# A minibinder against CinA: recognition along a strand and a helix

A phenylalanine stands on a helix of CinA, the damage-inducible protein of Pseudomonadota, offering its aromatic face beside a lysine-bearing strand. Helix and strand together formed the site for a 70-residue minibinder. All structures and binding effects described here were predicted by computation, and none was measured.

Target sequence, possibly a single domain of CinA: MTNENPMQELLQELSKLLIGKNIKLVTVESCTGGLVGKIITDQAGSSGWYESGFITYSNEAKHKLVGVDTQLLESFGAVSEQVASAMAFGACKLFPNCISLSITGIAGPGGGSDEKPVGLVYLSVCYSGHSKTVKCLFDGSRDAVRQSALQKGLDLLNDFLTNLNHV

Starting binder: QEPVDIYLNEMEDEDGNIYYSYYVFTEKGVEVIQPGDNLELVEAVEEKEIKSVEEARELAEEYGQELKKV

Predicted starting complex, target first:
Amino acid sequence: MTNENPMQELLQELSKLLIGKNIKLVTVESCTGGLVGKIITDQAGSSGWYESGFITYSNEAKHKLVGVDTQLLESFGAVSEQVASAMAFGACKLFPNCISLSITGIAGPGGGSDEKPVGLVYLSVCYSGHSKTVKCLFDGSRDAVRQSALQKGLDLLNDFLTNLNHV
Amino acid sequence: QEPVDIYLNEMEDEDGNIYYSYYVFTEKGVEVIQPGDNLELVEAVEEKEIKSVEEARELAEEYGQELKKV
């Protein structure tokens, strides 16, 4: 007997929600390095509900690829609610019929500070001019932080789409 | 009239507190209204379909705030 993977259940539910609403997904990754796009594209038939993924690993890439205003990056840093929401909104501007998920954070082992410790990750989901952004502090290794961010991103997408009143 | 893109962001911090920010993108940069957790202003933002920079400024002024450049 095989046990279903909880992440696979989230991915299956996500595909049903997106296809049913005729909405595709765009991802904007930083600290996760393409992990979210990889997991999504592992799914057979994902081209029916996944539009594209950006890996905006540098601040310049956040600006050039998804239009994050450089003043936001200068004022708040890349790992911030302001930049996370701007990354998600920028993807929605490029693909107006898409829901977006952005992820920016500090996976470690270095790069943290007292104000922004290792494990700090902001995630944002955006659709049709409205976004929801969450601040998380994940434990563990670099890989554990990235895996936790992936899981949280899928949870946010499912929650957002389940509560979406689409007209 | 100035071209504008506007979005509402709902922020949840690690303690579960929810705050709102209303971002206005203009040709001159990004400006913001930060209702924070002021429930009256939050409800007003959600009810109003802001379509222009002028409407954003009017809403901010109504609640004693201003549209601020980021």

In the starting model, the binder's first strand paired with the target's backbone from Gly129 to Lys135. Binder residues Asp5, Tyr7 and Phe25 lay against that phenylalanine, Phe89, while Val30 and Val70 reached the target's Asp69, Leu72 and Phe76. Each variant was made from the best design so far and compared with it. Every substitution was in the binder.

## 1. Asp5Lys + Met11Glu

Asp5Lys + Met11Glu was predicted to be very harmful. On the first strand, Asp5 had formed a salt bridge with the target's Lys93, and Met11 had nestled among Glu81, Tyr122, Thr133, Val134 and Lys135. The variant had no reliable binding pose. Either substitution could have been responsible, since each plausibly brought like charges together: lysine near Lys93, glutamate near Glu81.

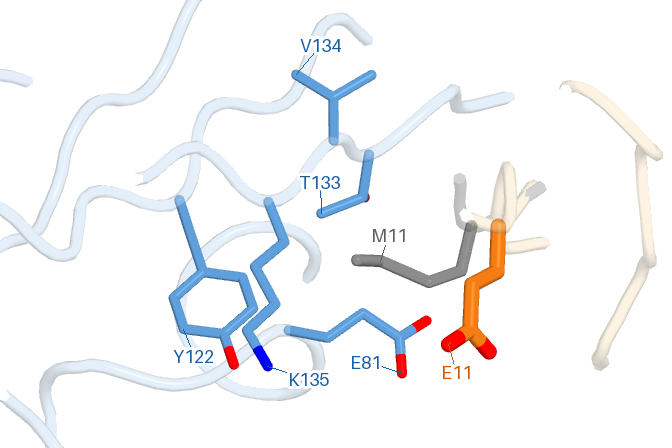
Met11Glu beside target Glu81, Tyr122 and Thr133 to Lys135, with the old side chain gray, the new one orange and the target's residues blue. The close-ups each come from a single predicted structure, whose polar contacts are dashed; some don't hold up in repeat predictions, and the text doesn't count them.

## 2. Tyr7Phe + Asn9Phe

With Tyr7Phe + Asn9Phe, the modelled interface deteriorated. Binder Tyr7 had hydrogen-bonded to the target's Ser85 and the backbone of Ala86, and its strand neighbour Asn9 to Ser131 and Thr133. No dependable pose emerged. A phenylalanine side chain cannot make such bonds, so the pair probably left polar target groups without partners.

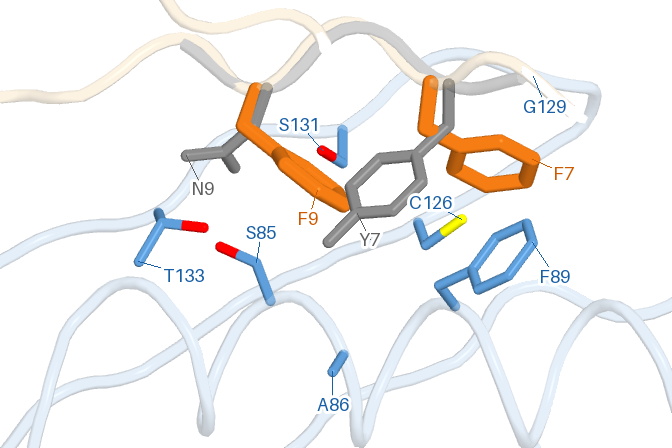
Tyr7Phe + Asn9Phe near target Ser85, Ala86, Phe89, Ser131 and Thr133.

## 3. Tyr7Phe + Phe25Asn

The modelled interface deteriorated sharply under Tyr7Phe + Phe25Asn. Both original rings had rested on the target's Phe89, Tyr7 from the first strand and Phe25 from the second. The variant, which could not be placed with confidence, lacked both the tyrosine hydroxyl and the second ring. This comparison could not separate the two losses.

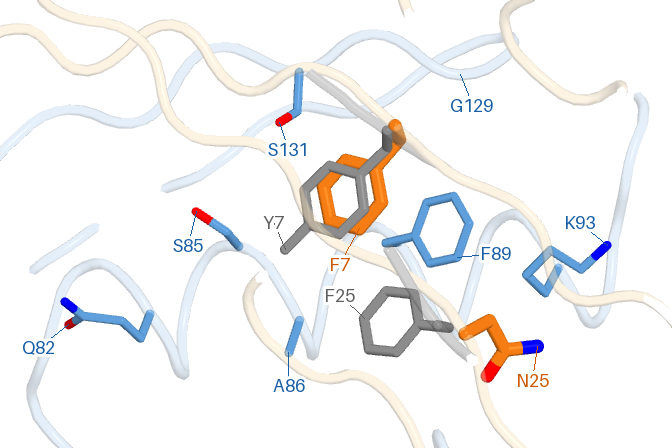
Tyr7Phe + Phe25Asn with target Ser85, Ala86, Phe89 and Lys93.

## 4. Leu8Tyr + Glu10Gln

Leu8Tyr + Glu10Gln was predicted to do severe harm. Both positions had taken part in strand pairing, binder Leu8 with target Gly129 and Ser131, and Glu10 with Ser131 and Thr133. Glu10 had also formed a salt bridge with Lys132. Without a trustworthy pose, crowding by tyrosine and loss of the charge both remained possible causes.

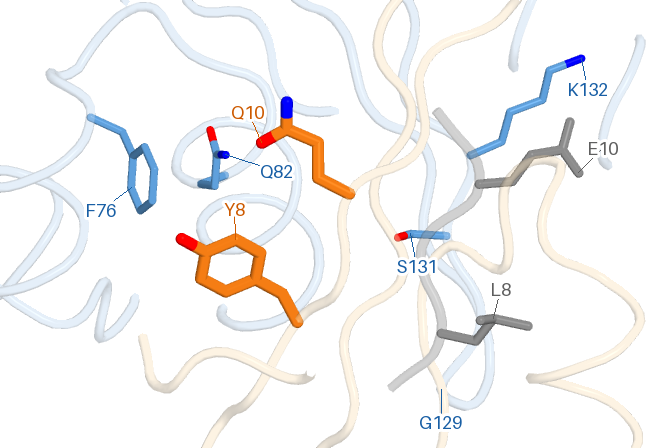
Leu8Tyr + Glu10Gln laid onto the earlier design's pose, near target Gly129, Ser131 and Lys132.

## 5. Lys68Glu

Lys68Glu was predicted to be harmless, though it brought no gain and was not kept. This loop position made no lasting contact with the target as either lysine or glutamate, which probably explained its indifference to a charge reversal.

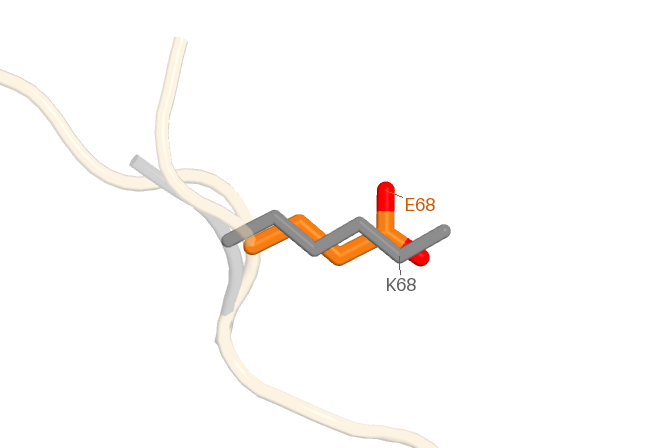
Lys68Glu, with no target residue close enough to be drawn.

## 6. Leu8Thr + Glu12Tyr

Leu8Thr + Glu12Tyr made the modelled interface deteriorate. Further along the paired strand from Leu8, binder Glu12 had bonded to the backbone of the target's Thr133 and Lys135 and formed a salt bridge with Lys132. The variant's placement was uncertain. Tyrosine could not supply that negative charge, but the smaller, more polar threonine may also have contributed.

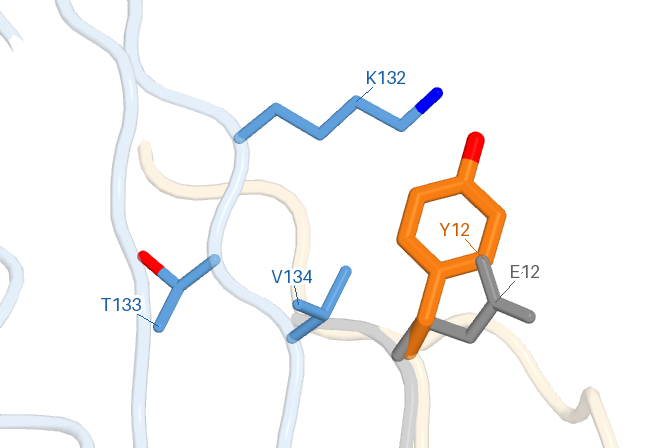
Glu12Tyr alongside target Lys132, Thr133 and Val134.

## 7. Leu8Lys + Glu12Arg

The prediction for Leu8Lys + Glu12Arg was a harmful one. Binder Lys8 leaned on the target's His130 and kept the backbone bond to Ser131, but lost the one to Gly129. Arg12 preserved its backbone pairing while giving up the salt bridge to Lys132. Elsewhere in the binder, Glu10 lost its bridge to that lysine and Asp5 came away from Phe89. Added positive charge probably suited this lysine-bearing target strand poorly.

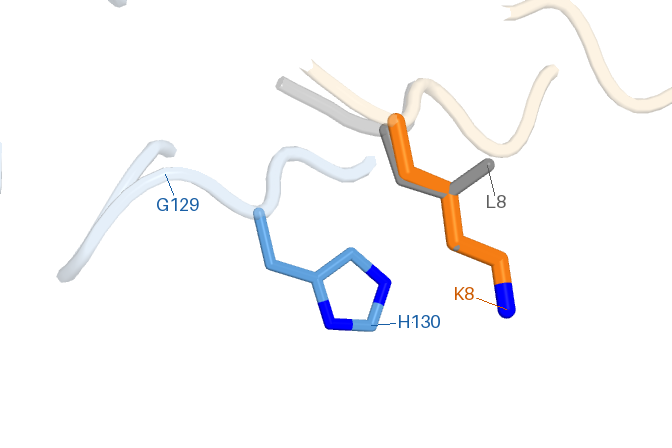
Leu8Lys next to target Gly129 and His130.

## 8. Leu8Phe + Glu12Asp

For Leu8Phe + Glu12Asp, the modelled interface deteriorated badly. The strand pairing made by both original residues could no longer be modelled with confidence. Aspartate retained the charge, but may have been too short to reach the target's Lys132. Alternatively, the ring at binder position 8 may have been too bulky.

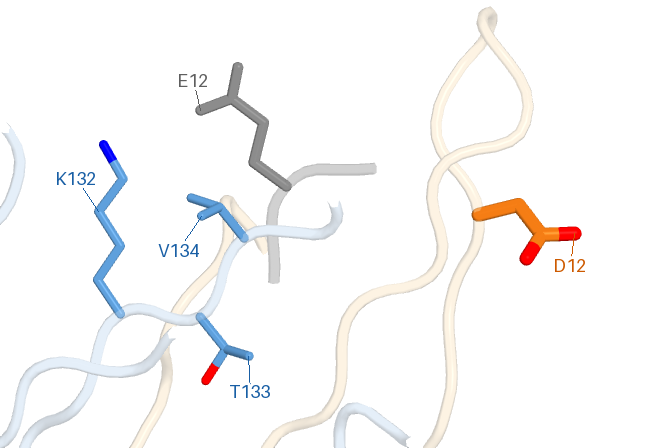
Glu12Asp laid onto the earlier design's pose, beside target Lys132, Thr133 and Val134.

## 9. Glu12Arg + Phe25Met

Glu12Arg + Phe25Met was expected to be highly harmful. Arginine replaced an acidic partner of the target's Lys132, and a flexible methionine replaced the ring against Phe89. No convincing pose resulted. Charge repulsion would fit both variants carrying Arg12, although each included another substitution.

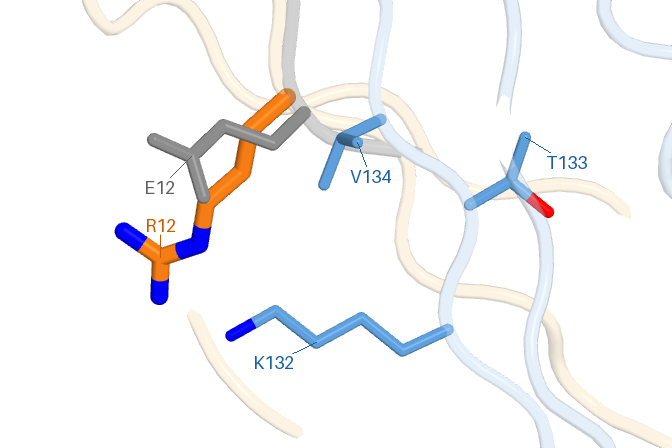
Glu12Arg near target Lys132, Thr133 and Val134.

## 10. Glu10Gln

On its own, Glu10Gln was predicted to be harmless, leaving the starting binder as the best design so far. Glutamine kept the backbone bonds to the target's Ser131 and Thr133 and still lay along Lys132, losing only the salt bridge. That bridge therefore seemed dispensable, and the harm in variant 4 more likely came from Leu8Tyr or from the combination.

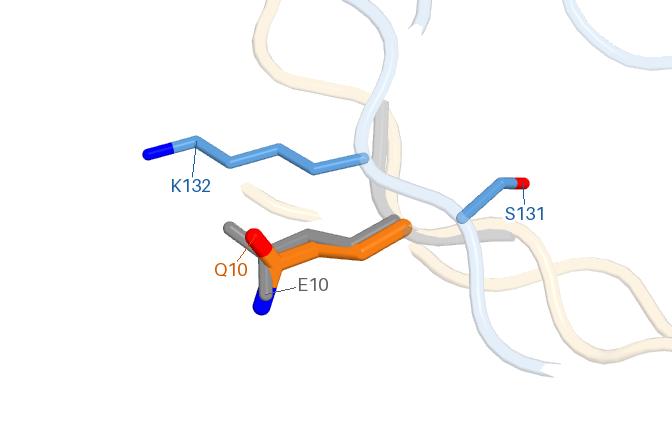
Glu10Gln with target Ser131 and Lys132.

## 11. Pro3Glu + Lys28Arg

Pro3Glu + Lys28Arg was predicted to be helpful and became the best design so far. Both positions lay in loops, and neither touched the target consistently before or after. The contacts did not explain the gain, and neither substitution could be credited alone.

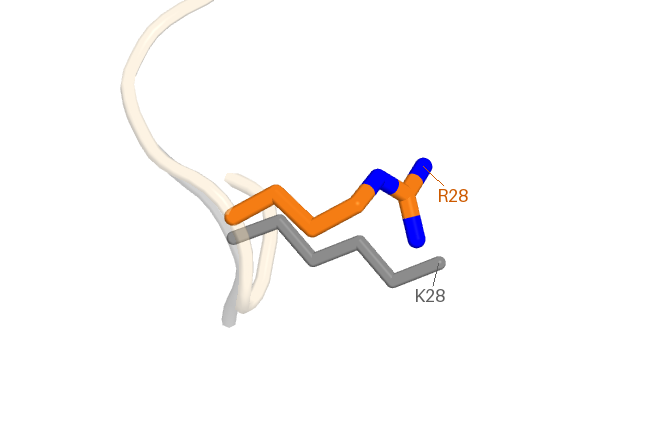
Lys28Arg, with no target residue near enough to be shown.

## 12. Tyr7Lys + Glu10Gln

When Tyr7Lys + Glu10Gln was added, the modelled interface deteriorated. Binder Lys7 still lay against the target's Phe89 and Gly129, but tyrosine's hydrogen bonds to Ser85 and Ala86 were gone. Gln10 kept the contacts that glutamate made in the best design so far, and Glu14 gained a salt bridge to target Lys135. Since Glu10Gln had been tolerated earlier, losing the tyrosine was the likelier cause.

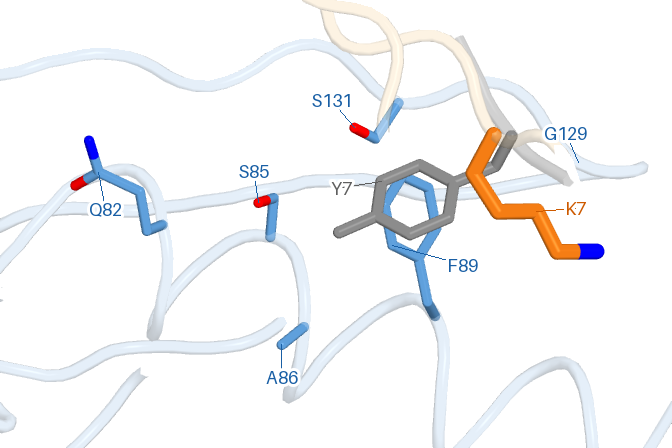
Tyr7Lys among target Ser85, Ala86, Phe89 and Gly129.

## 13. Ile6Thr

The modelled interface improved with Ile6Thr, which was carried forward. Like isoleucine, threonine at this first-strand position only grazed the target's Phe89 and Gly129. Further along the binder, Glu14 gained a salt bridge to target Lys135, while Glu12 lost its backbone bond to the same residue. Threonine keeps the branched shape that suits strands and is more polar, but the local contacts did not account for the benefit.

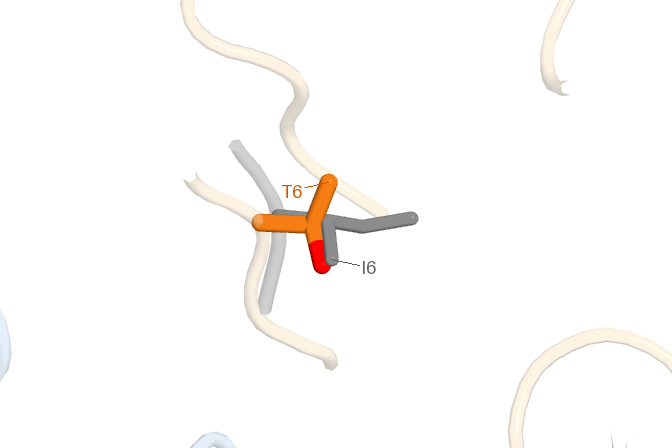
Ile6Thr, with no target residue within drawing range.

## 14. Leu8Phe + Glu31Lys

Leu8Phe + Glu31Lys was predicted to be strongly harmful. Binder Leu8 had by now come to rest on the target's His130 as well as pairing with the backbone, whereas Glu31, on the third strand, had no regular target partner. The variant gave no credible pose. Every variant with a ring at position 8 had fared very poorly, suggesting a poor fit for aromatic bulk, though the charge reversal may have mattered too.

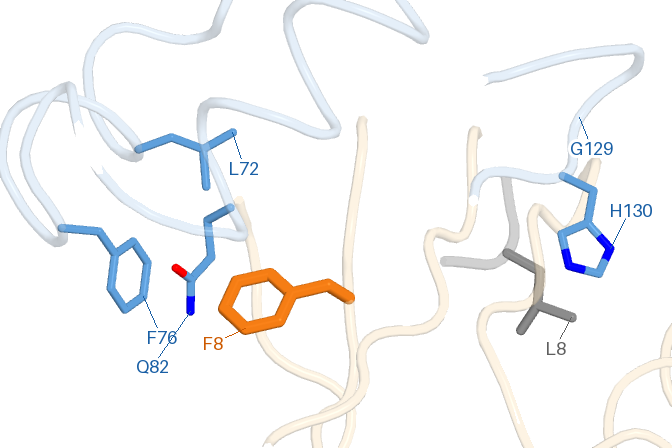
Leu8Phe laid onto the earlier design's pose, with target Leu72, Phe76, Gly129 and His130.

## 15. Tyr23Phe + Val30Ala

Tyr23Phe + Val30Ala was harmful in the prediction. On the second strand, Tyr23 had only brushed the target's Gln82 and Ser85, and phenylalanine settled against Gln82. On the third, shortening Val30 left little of its contact with Asp69. Binder Glu12 regained a salt bridge to Lys132 and Phe25 reached Leu72, but these gains apparently did not offset the loss of the hydroxyl, the valine's bulk, or both.

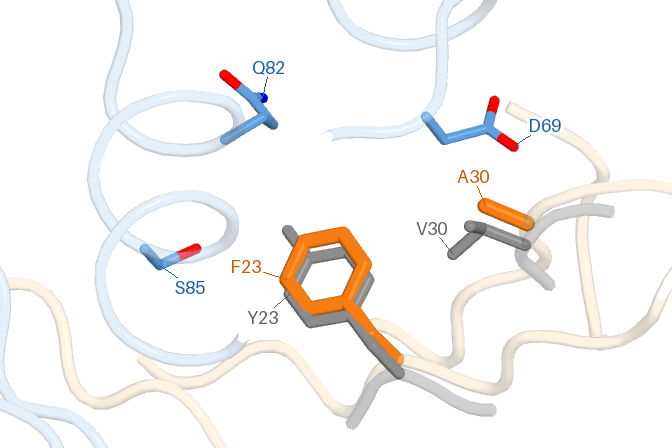
Tyr23Phe + Val30Ala facing target Asp69, Gln82 and Ser85.

## 16. Phe25Asn + Asp37Thr

Phe25Asn + Asp37Thr improved the modelled interface and was kept. Binder Asn25 made only glancing contact with the target's Phe89, and loop position 37 still had no steady target contact. Elsewhere, binder Glu12 recovered both its salt bridge to Lys132 and its backbone bond to Lys135, and Val30 reached Leu72. The binder may have seated itself better, although neither substitution was isolated. Tolerance of Asn25 here pointed to Tyr7Phe, alone or in combination, as the trouble in variant 3.

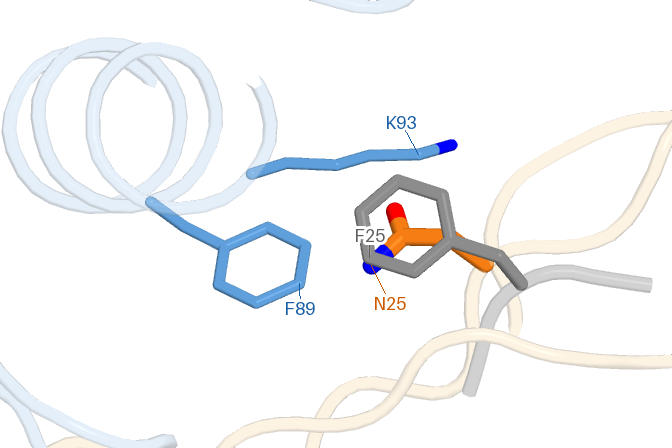
Phe25Asn beside target Phe89 and Lys93.

## The final design and what the predictions favored

The best design overall was variant 16, carrying Pro3Glu + Ile6Thr + Phe25Asn + Lys28Arg + Asp37Thr. Its interface was modelled with confidence and predicted to be far better than the starting one.

Final binder: QEEVDTYLNEMEDEDGNIYYSYYVNTERGVEVIQPGTNLELVEAVEEKEIKSVEEARELAEEYGQELKKV

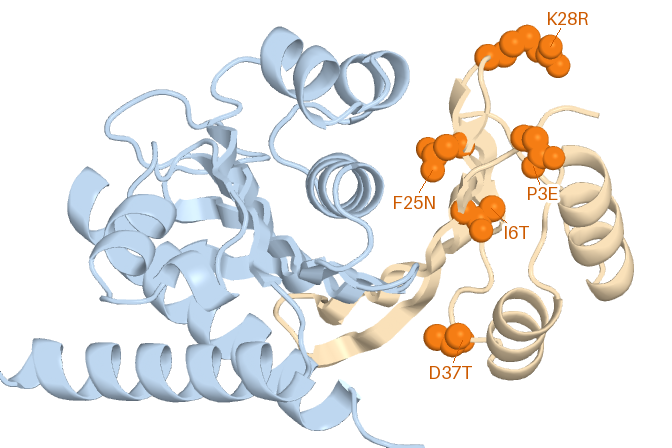
The final complex, with the target pale blue, the binder pale orange and the side chains that differ from the start as orange spheres.

The predictions favored an intact first strand paired with the target from Gly129 to Lys135. Toward the helix, they favored an acidic Asp5 for the target's Lys93 and a Tyr7 whose ring covered Phe89 while its hydroxyl could bond near Ser85 and Ala86. Along the target strand, they favored an aliphatic Leu8 by His130, a small, polar Asn9 for Ser131 and Thr133, a hydrophobic Met11 by Tyr122 and Val134, and Glu12 for Lys132. These preferences were inferred from paired substitutions, so the share of each remained uncertain.

Around this core, binder Val30 and Val70 supplied packing near the target's Leu72, while Tyr19 and Glu46 hydrogen-bonded to Glu81 and His130. Binder position 10 accepted glutamine, position 6 did better as threonine, and position 25 did not need a ring. The changes to avoid, as far as the predictions showed, were replacing Tyr7, putting an aromatic residue at position 8 or 9, removing or shortening the acid at position 12, and placing like charges opposite the target's Lys93, Lys132 or Glu81.